# Designing a minibinder for a DUF1579 protein

The target is a DUF1579 domain-containing protein from Myxococcota, possibly just one domain of it. Its site combines strands bearing aromatic residues, including W95, Y126, W133 and W135, with loops carrying L39 to A45, I72, F99 and H100.

Target sequence: MARLIDIASAPTTPFEPTNHHTRLVALAGLWEGQTTTWLDPNAPAEESRIEMRVESVLGGRFLRIQYASVIIGKPHAGEMLVAYEKDEQRYSLAWIDSFHTGSALMLSTGTRAPSVDGAISVLGSYAAGDQRWGWRTVIHPHPERLVIEAVNIAPDGTEYPALKTQLARV

Starting binder, 86 residues: MKETIKDMLKKGMSPEEIKQEIIENDMSDLSLGGIKTAEEFVEFLRVLVEYFPDNEDEMKEFLAEYFGLLPGSPLLNAIIDELRNE

Predicted starting complex, target first:
């Protein structure tokens, strides 16, 4: 009797992970915590609860992050796919979010990162009217406490805090 | 008790009248207008959306001029768009 293959667990050829891939896999699990959202630099920040599932996929090649939270009193959800590109020696991150990106996908890339020291920092951009803003995502990996920050970057280069998510294992 | 900016909007005071009241009472920041929490800020934006139902550019100019908000901010714009579609 034929059944649909579970694509998420479908077999692939073996993958030889770098230390970067191993540090990403170590984040797998269920997480919960709080997000601080700076609605505007001159407005009060919003605090909301967030739940997050982190999975290693495709033989340890990527990290898939799924989360649900609240913004402006309304539910929203998102996903991130995190990579370390062996040939480019850099991280990249694809982001979708029902509120923040709407129907868009944001691709963010890091600079050359040959060692596993420090935070994972990736830079993307998006169009806002006739202007272009930057968006930096910073992941502070830790086995027991995961912090993910985002910075909004105005066209003139001025940086504004946007999001800070602080998580502990469920 | 001093009237808040939100009360003035709900009464239908003109932008000119509100501007004059802000000047006379030095009410140019959000804390002086009685907005101290994110929930209060979102509720304030709901009132503004109703006050400026067909003129989003005028609303953004009002926010920038009198409250120092970033009128081109993508997050602020996304919030306003969400509230207009309620």
């Amino acid at each position: 009797m034929a059944r649909l293959i579970d694509i998420a667990s479908a077999p692939t050829t073996p993958f030889e992970p770098t230390n970067h891939h191993t540090r990403l896999v170590a984040l797998a699990g269920l997480w919960e915590g709080q997000t601080t959202t700076w609605l505007d630099p001159n407005a009060p920040a919003e605090e909301s609860r967030i739940e997050m599932r982190v999975e290693s996929v495709l033989g340890g090649r990527f990290l898939r992050i799924q989360y649900a939270s609240v913004i402006i009193g309304k539910p929203h959800a998102g996903e991130m796919l995190v990579a370390y590109e062996k040939d480019e020696q850099r991280y990249s991150l694809a982001w979708i979010d029902s509120f923040h990106t709407g129907s868009a996908l944001m691709l963010s890339t890091g600079t050359r990162a040959p060692s596993v020291d420090g935070a994972i920092s990736v830079l993307g951009s998006y169009a806002a009217g006739d202007q272009r803003w930057g968006w930096r995502t910073v992941i502070h990996p830790h086995p027991e406490r995961l912090v993910i920050e985002a910075v909004n970057i105005a066209p003139d280069g001025t940086e504004y805090p946007a999001l800070k998510t602080q998580l502990a294992r469920v | 008790m001093k009237e808040t900016i939100k009360d003035m909007l709900k009464k239908g005071m003109s932008p000119e009248e509100i501007k004059q009241e802000i000047i006379e009472n030095d009410m140019s920041d959000l804390s002086l207008g009685g907005i101290k929490t994110a929930e209060e800020f979102v509720e304030f934006l709901r009132v503004l959306v109703e006050y400026f139902p067909d003129n989003e550019d005028e609303m953004k100019e009002f926010l920038a001029e009198y409250f120092g908000l970033l009128p081109g901010s993508p997050l602020l714009n996304a919030i306003i768009d969400e509230l207009r579609n309620e």

All structures and binding effects here come from a prediction model, not from experiments. Mutations are always in the binder, and each design is compared with the parent sequence, the best so far.

## 1. L76→Q and E86→L

What if L76, which grazes target L39 and D40, turns polar, while E86 gives up its salt bridge to target K74?

Prediction: A large loss, with no reliable pose. Reduced hydrophobic contact or lost charge pairing could contribute.

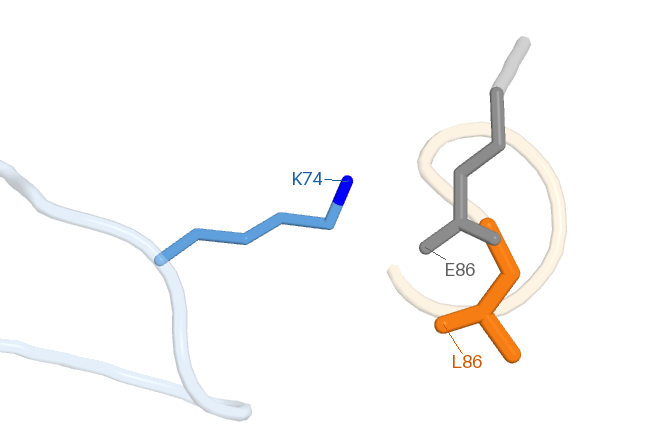
E86→L overlaid on the parent's pose near target K74, with the old side chain gray, the new orange and target residues blue. Here and below, any dashes link polar atoms that lie close in one sampled model; some don't hold up in repeat predictions, and the text doesn't count them.

## 2. L30→E, G72→V, A78→L and E82→K

Binder L30 touches target A43, G72 brushes W133, A78 meets F99, and E82 contacts I72 and pairs with K74. How does replacing them go?

Prediction: Binding is reduced. E30 and V72 make no lasting contact, while L78 and K82 lie against target F99. Repulsion between K82 and target K74 may contribute.

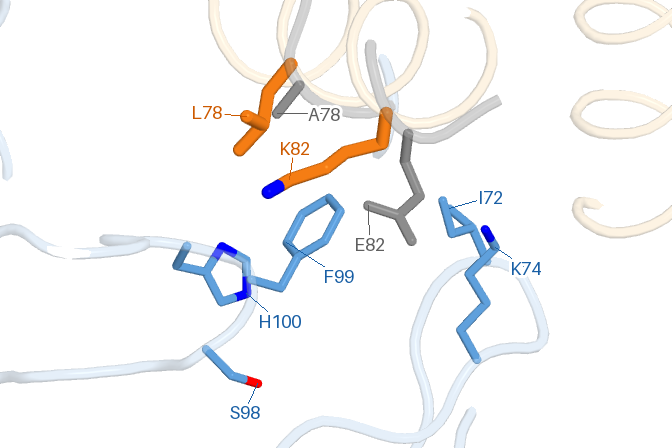
E82→K and A78→L with target I72, K74 and F99.

## 3. R46→V and F67→L

What comes of shrinking R46 and F67, which only skim target K74 and N42, respectively?

Prediction: Affinity falls sharply, and the pose is uncertain. Such light contacts don't explain this; these helical residues may support the binder's fold.

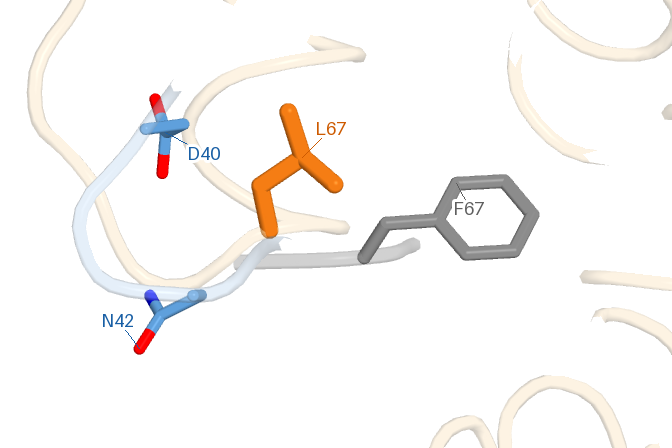
F67→L overlaid on the parent's pose near target D40 and N42.

## 4. L70→K and L75→N

Binder L70 touches target P41 and Y160 and hydrogen-bonds to D40 through its backbone, while L75 meets L39 and F99. What do polar replacements do?

Prediction: This is a poorer binder that the model cannot place reliably. Lost hydrophobic packing is a plausible cause.

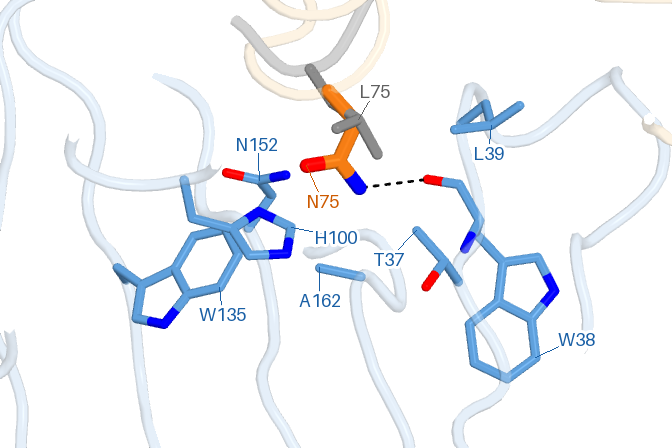
L75→N with target L39, H100 and W135.

## 5. E50→K, P74→L, L75→Q and L76→M

In the binder's fifth helix, P74 touches target Y126, A128 and W133, L75 meets L39 and F99, and L76 grazes L39 and D40. What if these change, along with the noncontacting E50?

Prediction: Binding is improved, and this becomes the parent sequence. L74 nestles among target W95, H100, Y126 and W135, its backbone hydrogen-bonding to Y126. Q75 hydrogen-bonds to target H100 and the A162 backbone, M76 rests against L39 and D40, and K50 makes no contact. Filling an aromatic pocket while satisfying nearby polar groups probably helps, though no mutation is isolated.

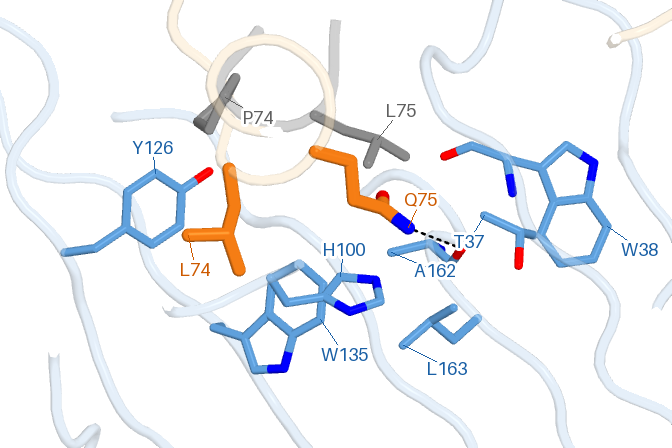
L75→Q and P74→L with target H100, Y126, W135 and A162.

## 6. L74→K and Q75→A

Binder L74 occupies the aromatic pocket, and Q75 bonds to target H100 and A162. How do lysine and alanine compare?

Prediction: The design is far less likely to bind and has no dependable pose. Burying lysine's charge is probably costly, and alanine cannot make glutamine's side-chain hydrogen bonds.

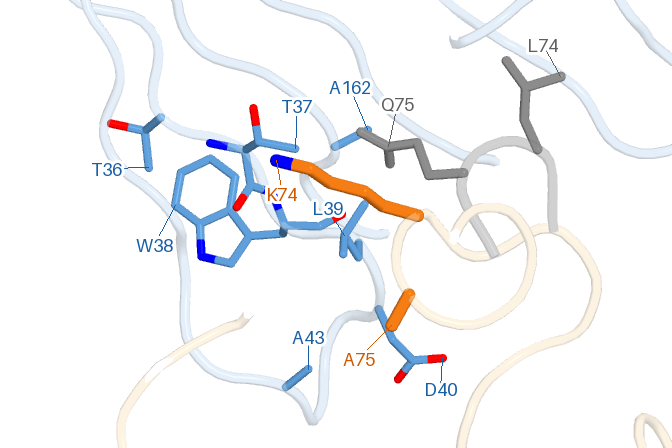
Q75→A and L74→K overlaid on the parent's pose near target W38, L39 and A162.

## 7. T37→Q, L69→I, L74→Y and M76→F

Binder T37 brushes target P44, L69 meets D40, L74 fills the pocket, and M76 touches L39 and D40. What do these substitutions bring?

Prediction: Binding is greatly reduced. Q37 and I69 keep the old contacts, Y74 additionally reaches target T101 and M106, and F76 trades packing for a backbone hydrogen bond with L39. The bulky rings may fit poorly despite tyrosine's wider reach.

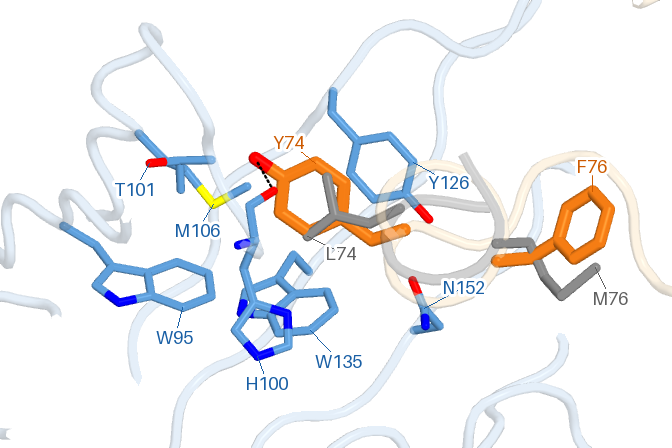
L74→Y and M76→F with target W95, H100, M106 and Y126.

## 8. Q75→L and M76→H

What if Q75, bonded to target H100 and A162, reverts to leucine, while M76, against L39 and D40, becomes histidine?

Prediction: Affinity falls steeply. L75 touches target H100 and A162 but cannot hydrogen-bond with its side chain. H76 bonds to target D40 and the L39 backbone, apparently without compensating.

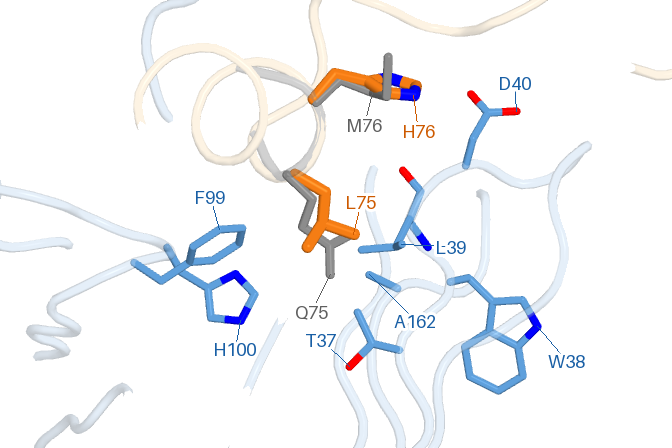
Q75→L and M76→H with target L39, D40, H100 and A162.

## 9. L30→F, K36→Q, L74→P and E82→D

Binder L30 now lacks a stable contact, K36 skims target P44, L74 sits in the pocket, and E82 pairs with K74. How does this combination fare?

Prediction: It is a much poorer binder. F30 reaches target N42 and Q36 still skims P44, but the shorter D82 loses the salt bridge. P74 returns to target Y126, A128 and W133, and Q75 loses its bond to A162, suggesting a shallower fit.

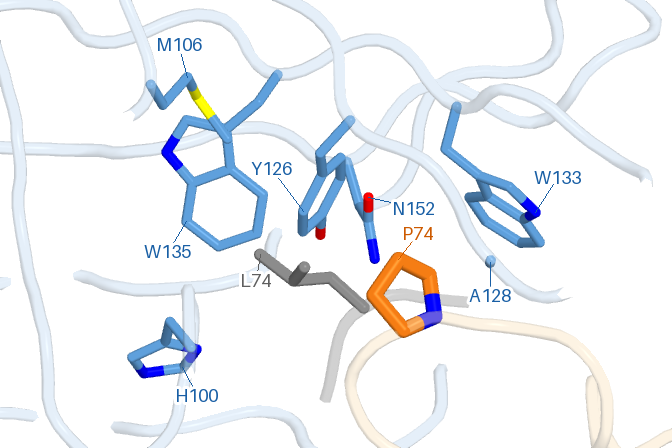
L74→P with target Y126, A128, W133 and W135.

## 10. N77→I and E82→Q

What happens when N77, with no lasting contact, turns hydrophobic, and E82, paired with target K74, turns neutral?

Prediction: A gain, and both mutations carry forward. I77 lies against target Y126 and A128, and the binder's G72 backbone bonds to Y126. Q82 still touches target K74, though neither it nor binder E86 forms a salt bridge. The added nonpolar contact may outweigh those exposed charge pairs.

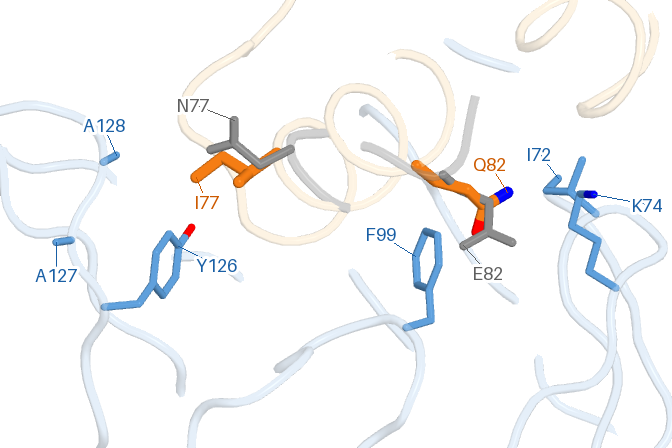
E82→Q and N77→I with target K74, Y126 and A128.

## 11. L70→A, L74→P, Q75→N and I79→L

Binder L70 touches target P41, W133 and Y160, L74 holds the pocket, Q75 now bonds to N152 and A162, and I79 meets F99. What follows from changing them together?

Prediction: Binding is strongly reduced. A70 keeps only its backbone bond, and P74 loses target W95 and H100. N75 finds a different hydrogen-bond network, while L79 shifts to target L39 and I72. Thinner coverage of the aromatic residues is a likely cause.

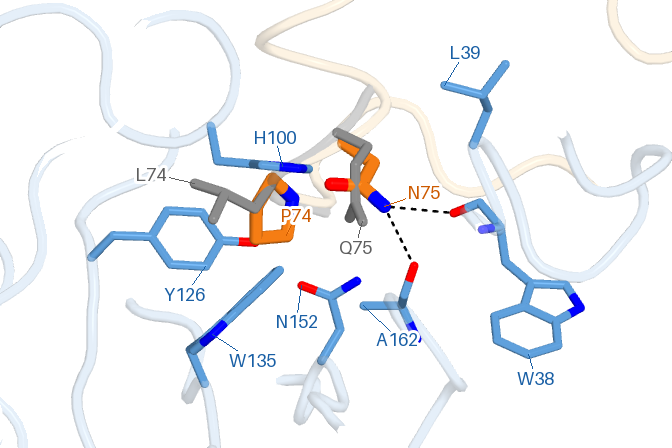
Q75→N and L74→P with target W38, H100, Y126 and A162.

## 12. A38→V and I79→H

Binder A38 rests against target E46, and I79 against F99. What is the effect of a larger residue at each?

Prediction: A large loss, without a trustworthy pose. Valine may crowd a close contact, and polar histidine may suit the hydrophobic patch poorly.

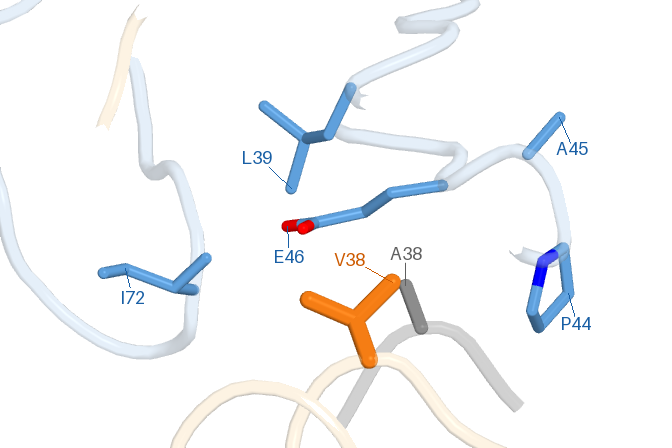
A38→V with target P44, A45 and E46.

## 13. L70→P, S73→V, L74→P and A78→S

Binder L70 bonds to target D40, S73 touches W133 and N152, L74 fills the pocket, and A78 meets F99. How does this stretch respond?

Prediction: Binding is far less likely, and the placement is uncertain. Proline lacks a backbone NH, so it could disrupt the backbone hydrogen bonds at positions 70 and 74 as well as removing leucine's packing.

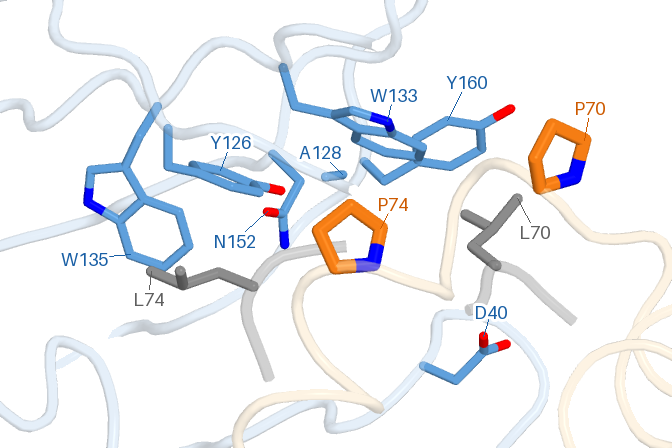
L74→P and L70→P overlaid on the parent's pose near target D40, Y126 and Y160.

## 14. S73→V and A78→I

What if S73, beside target W133 and N152, and A78, beside F99, both gain hydrophobic bulk?

Prediction: Binding is essentially unchanged, so the parent sequence stays. V73 adds target P41 and I78 keeps F99, but L70 loses W133 and L74 loses W95. These shifts may cancel out.

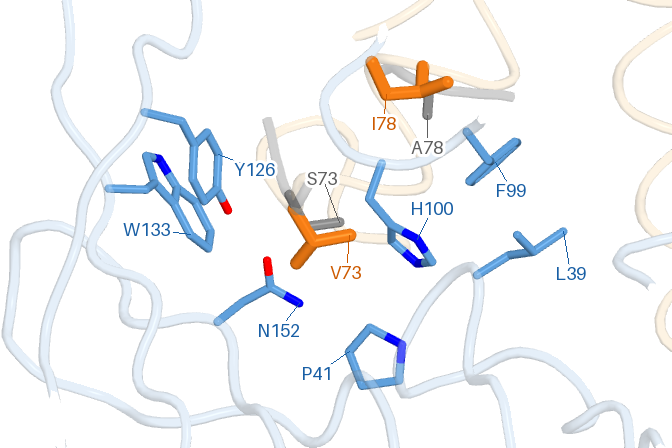
S73→V and A78→I with target P41, F99, W133 and N152.

## 15. K36→R and L74→Y

Binder K36 skims target P44, and L74 lies among W95, H100, Y126 and W135. How do arginine and tyrosine perform?

Prediction: Affinity falls markedly. R36 still skims target P44, while Y74 gains T101 but loses W95, W135 and the backbone bond to N152. Binder I77 also leaves target Y126. Tyrosine seems too bulky to sit as leucine does.

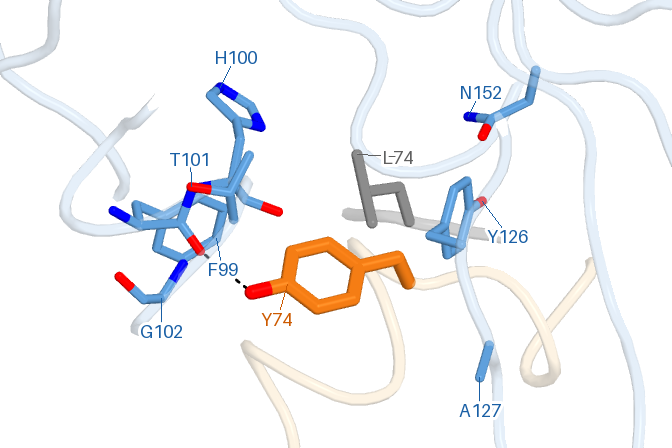
L74→Y with target H100, T101 and Y126.

## 16. K10→D and K19→V

What comes of replacing lysines in the binder's first and second helices that make no lasting contact with the target?

Prediction: This is a better binder, and both mutations are kept. Neither new residue touches the target, although I79 gains target L39 and S73 loses W133. The contacts don't explain the gain; altered charge or fold stability might.

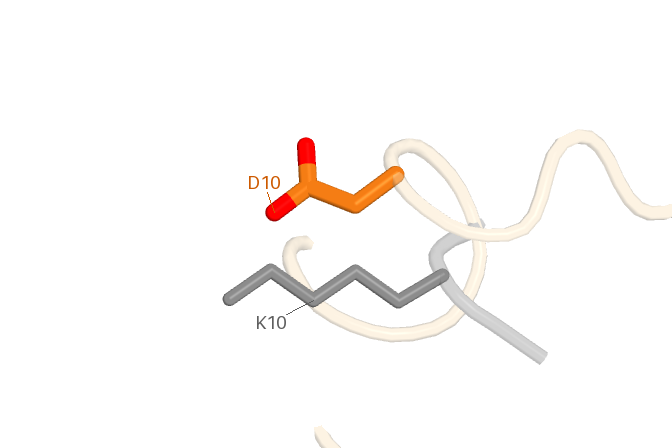
K10→D, with no target residue close enough to draw.

## What the target wants

Design 16 is the best overall, a far better predicted binder than the start, with a confidently modelled interface. It carries K10→D, K19→V, E50→K, P74→L, L75→Q, L76→M, N77→I and E82→Q.

Final sequence: MKETIKDMLDKGMSPEEIVQEIIENDMSDLSLGGIKTAEEFVEFLRVLVKYFPDNEDEMKEFLAEYFGLLPGSLQMIAIIDQLRNE

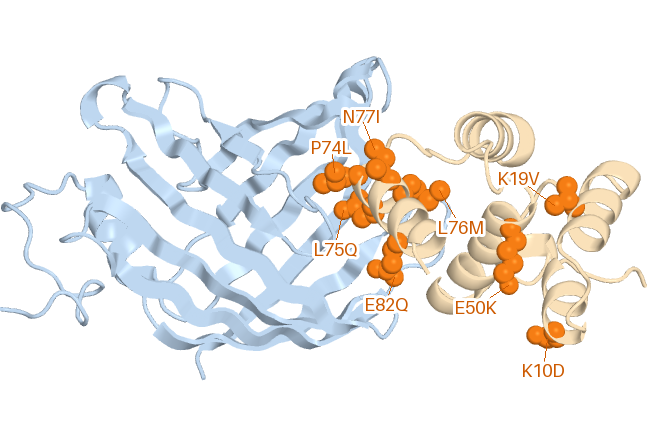
The final complex, with the target pale blue, the binder pale orange and mutated side chains as orange spheres.

The predictions favor an interface centered on the binder's fifth helix and the loop before it. Leucine at 74 suits the pocket of target W95, H100, Y126 and W135, and glutamine at 75 supplies hydrogen bonds to H100 and N152. Nonpolar side chains surround them: L70 against target P41, W133 and Y160, M76 against L39 and D40, I77 against Y126 and A128, and I79 against L39 and F99. Backbone hydrogen bonds from binder positions 68, 70, 72 and 74 anchor this segment, while A38, F41 and V42 form a second patch.

Positions 73 and 78 appear to tolerate more bulk, and salt bridges to target K74 seem dispensable. The predictions argue against lysine, tyrosine or proline at 74, replacing L70, Q75 or I79, and rings at 76. Because every design combines mutations, these preferences remain inferences.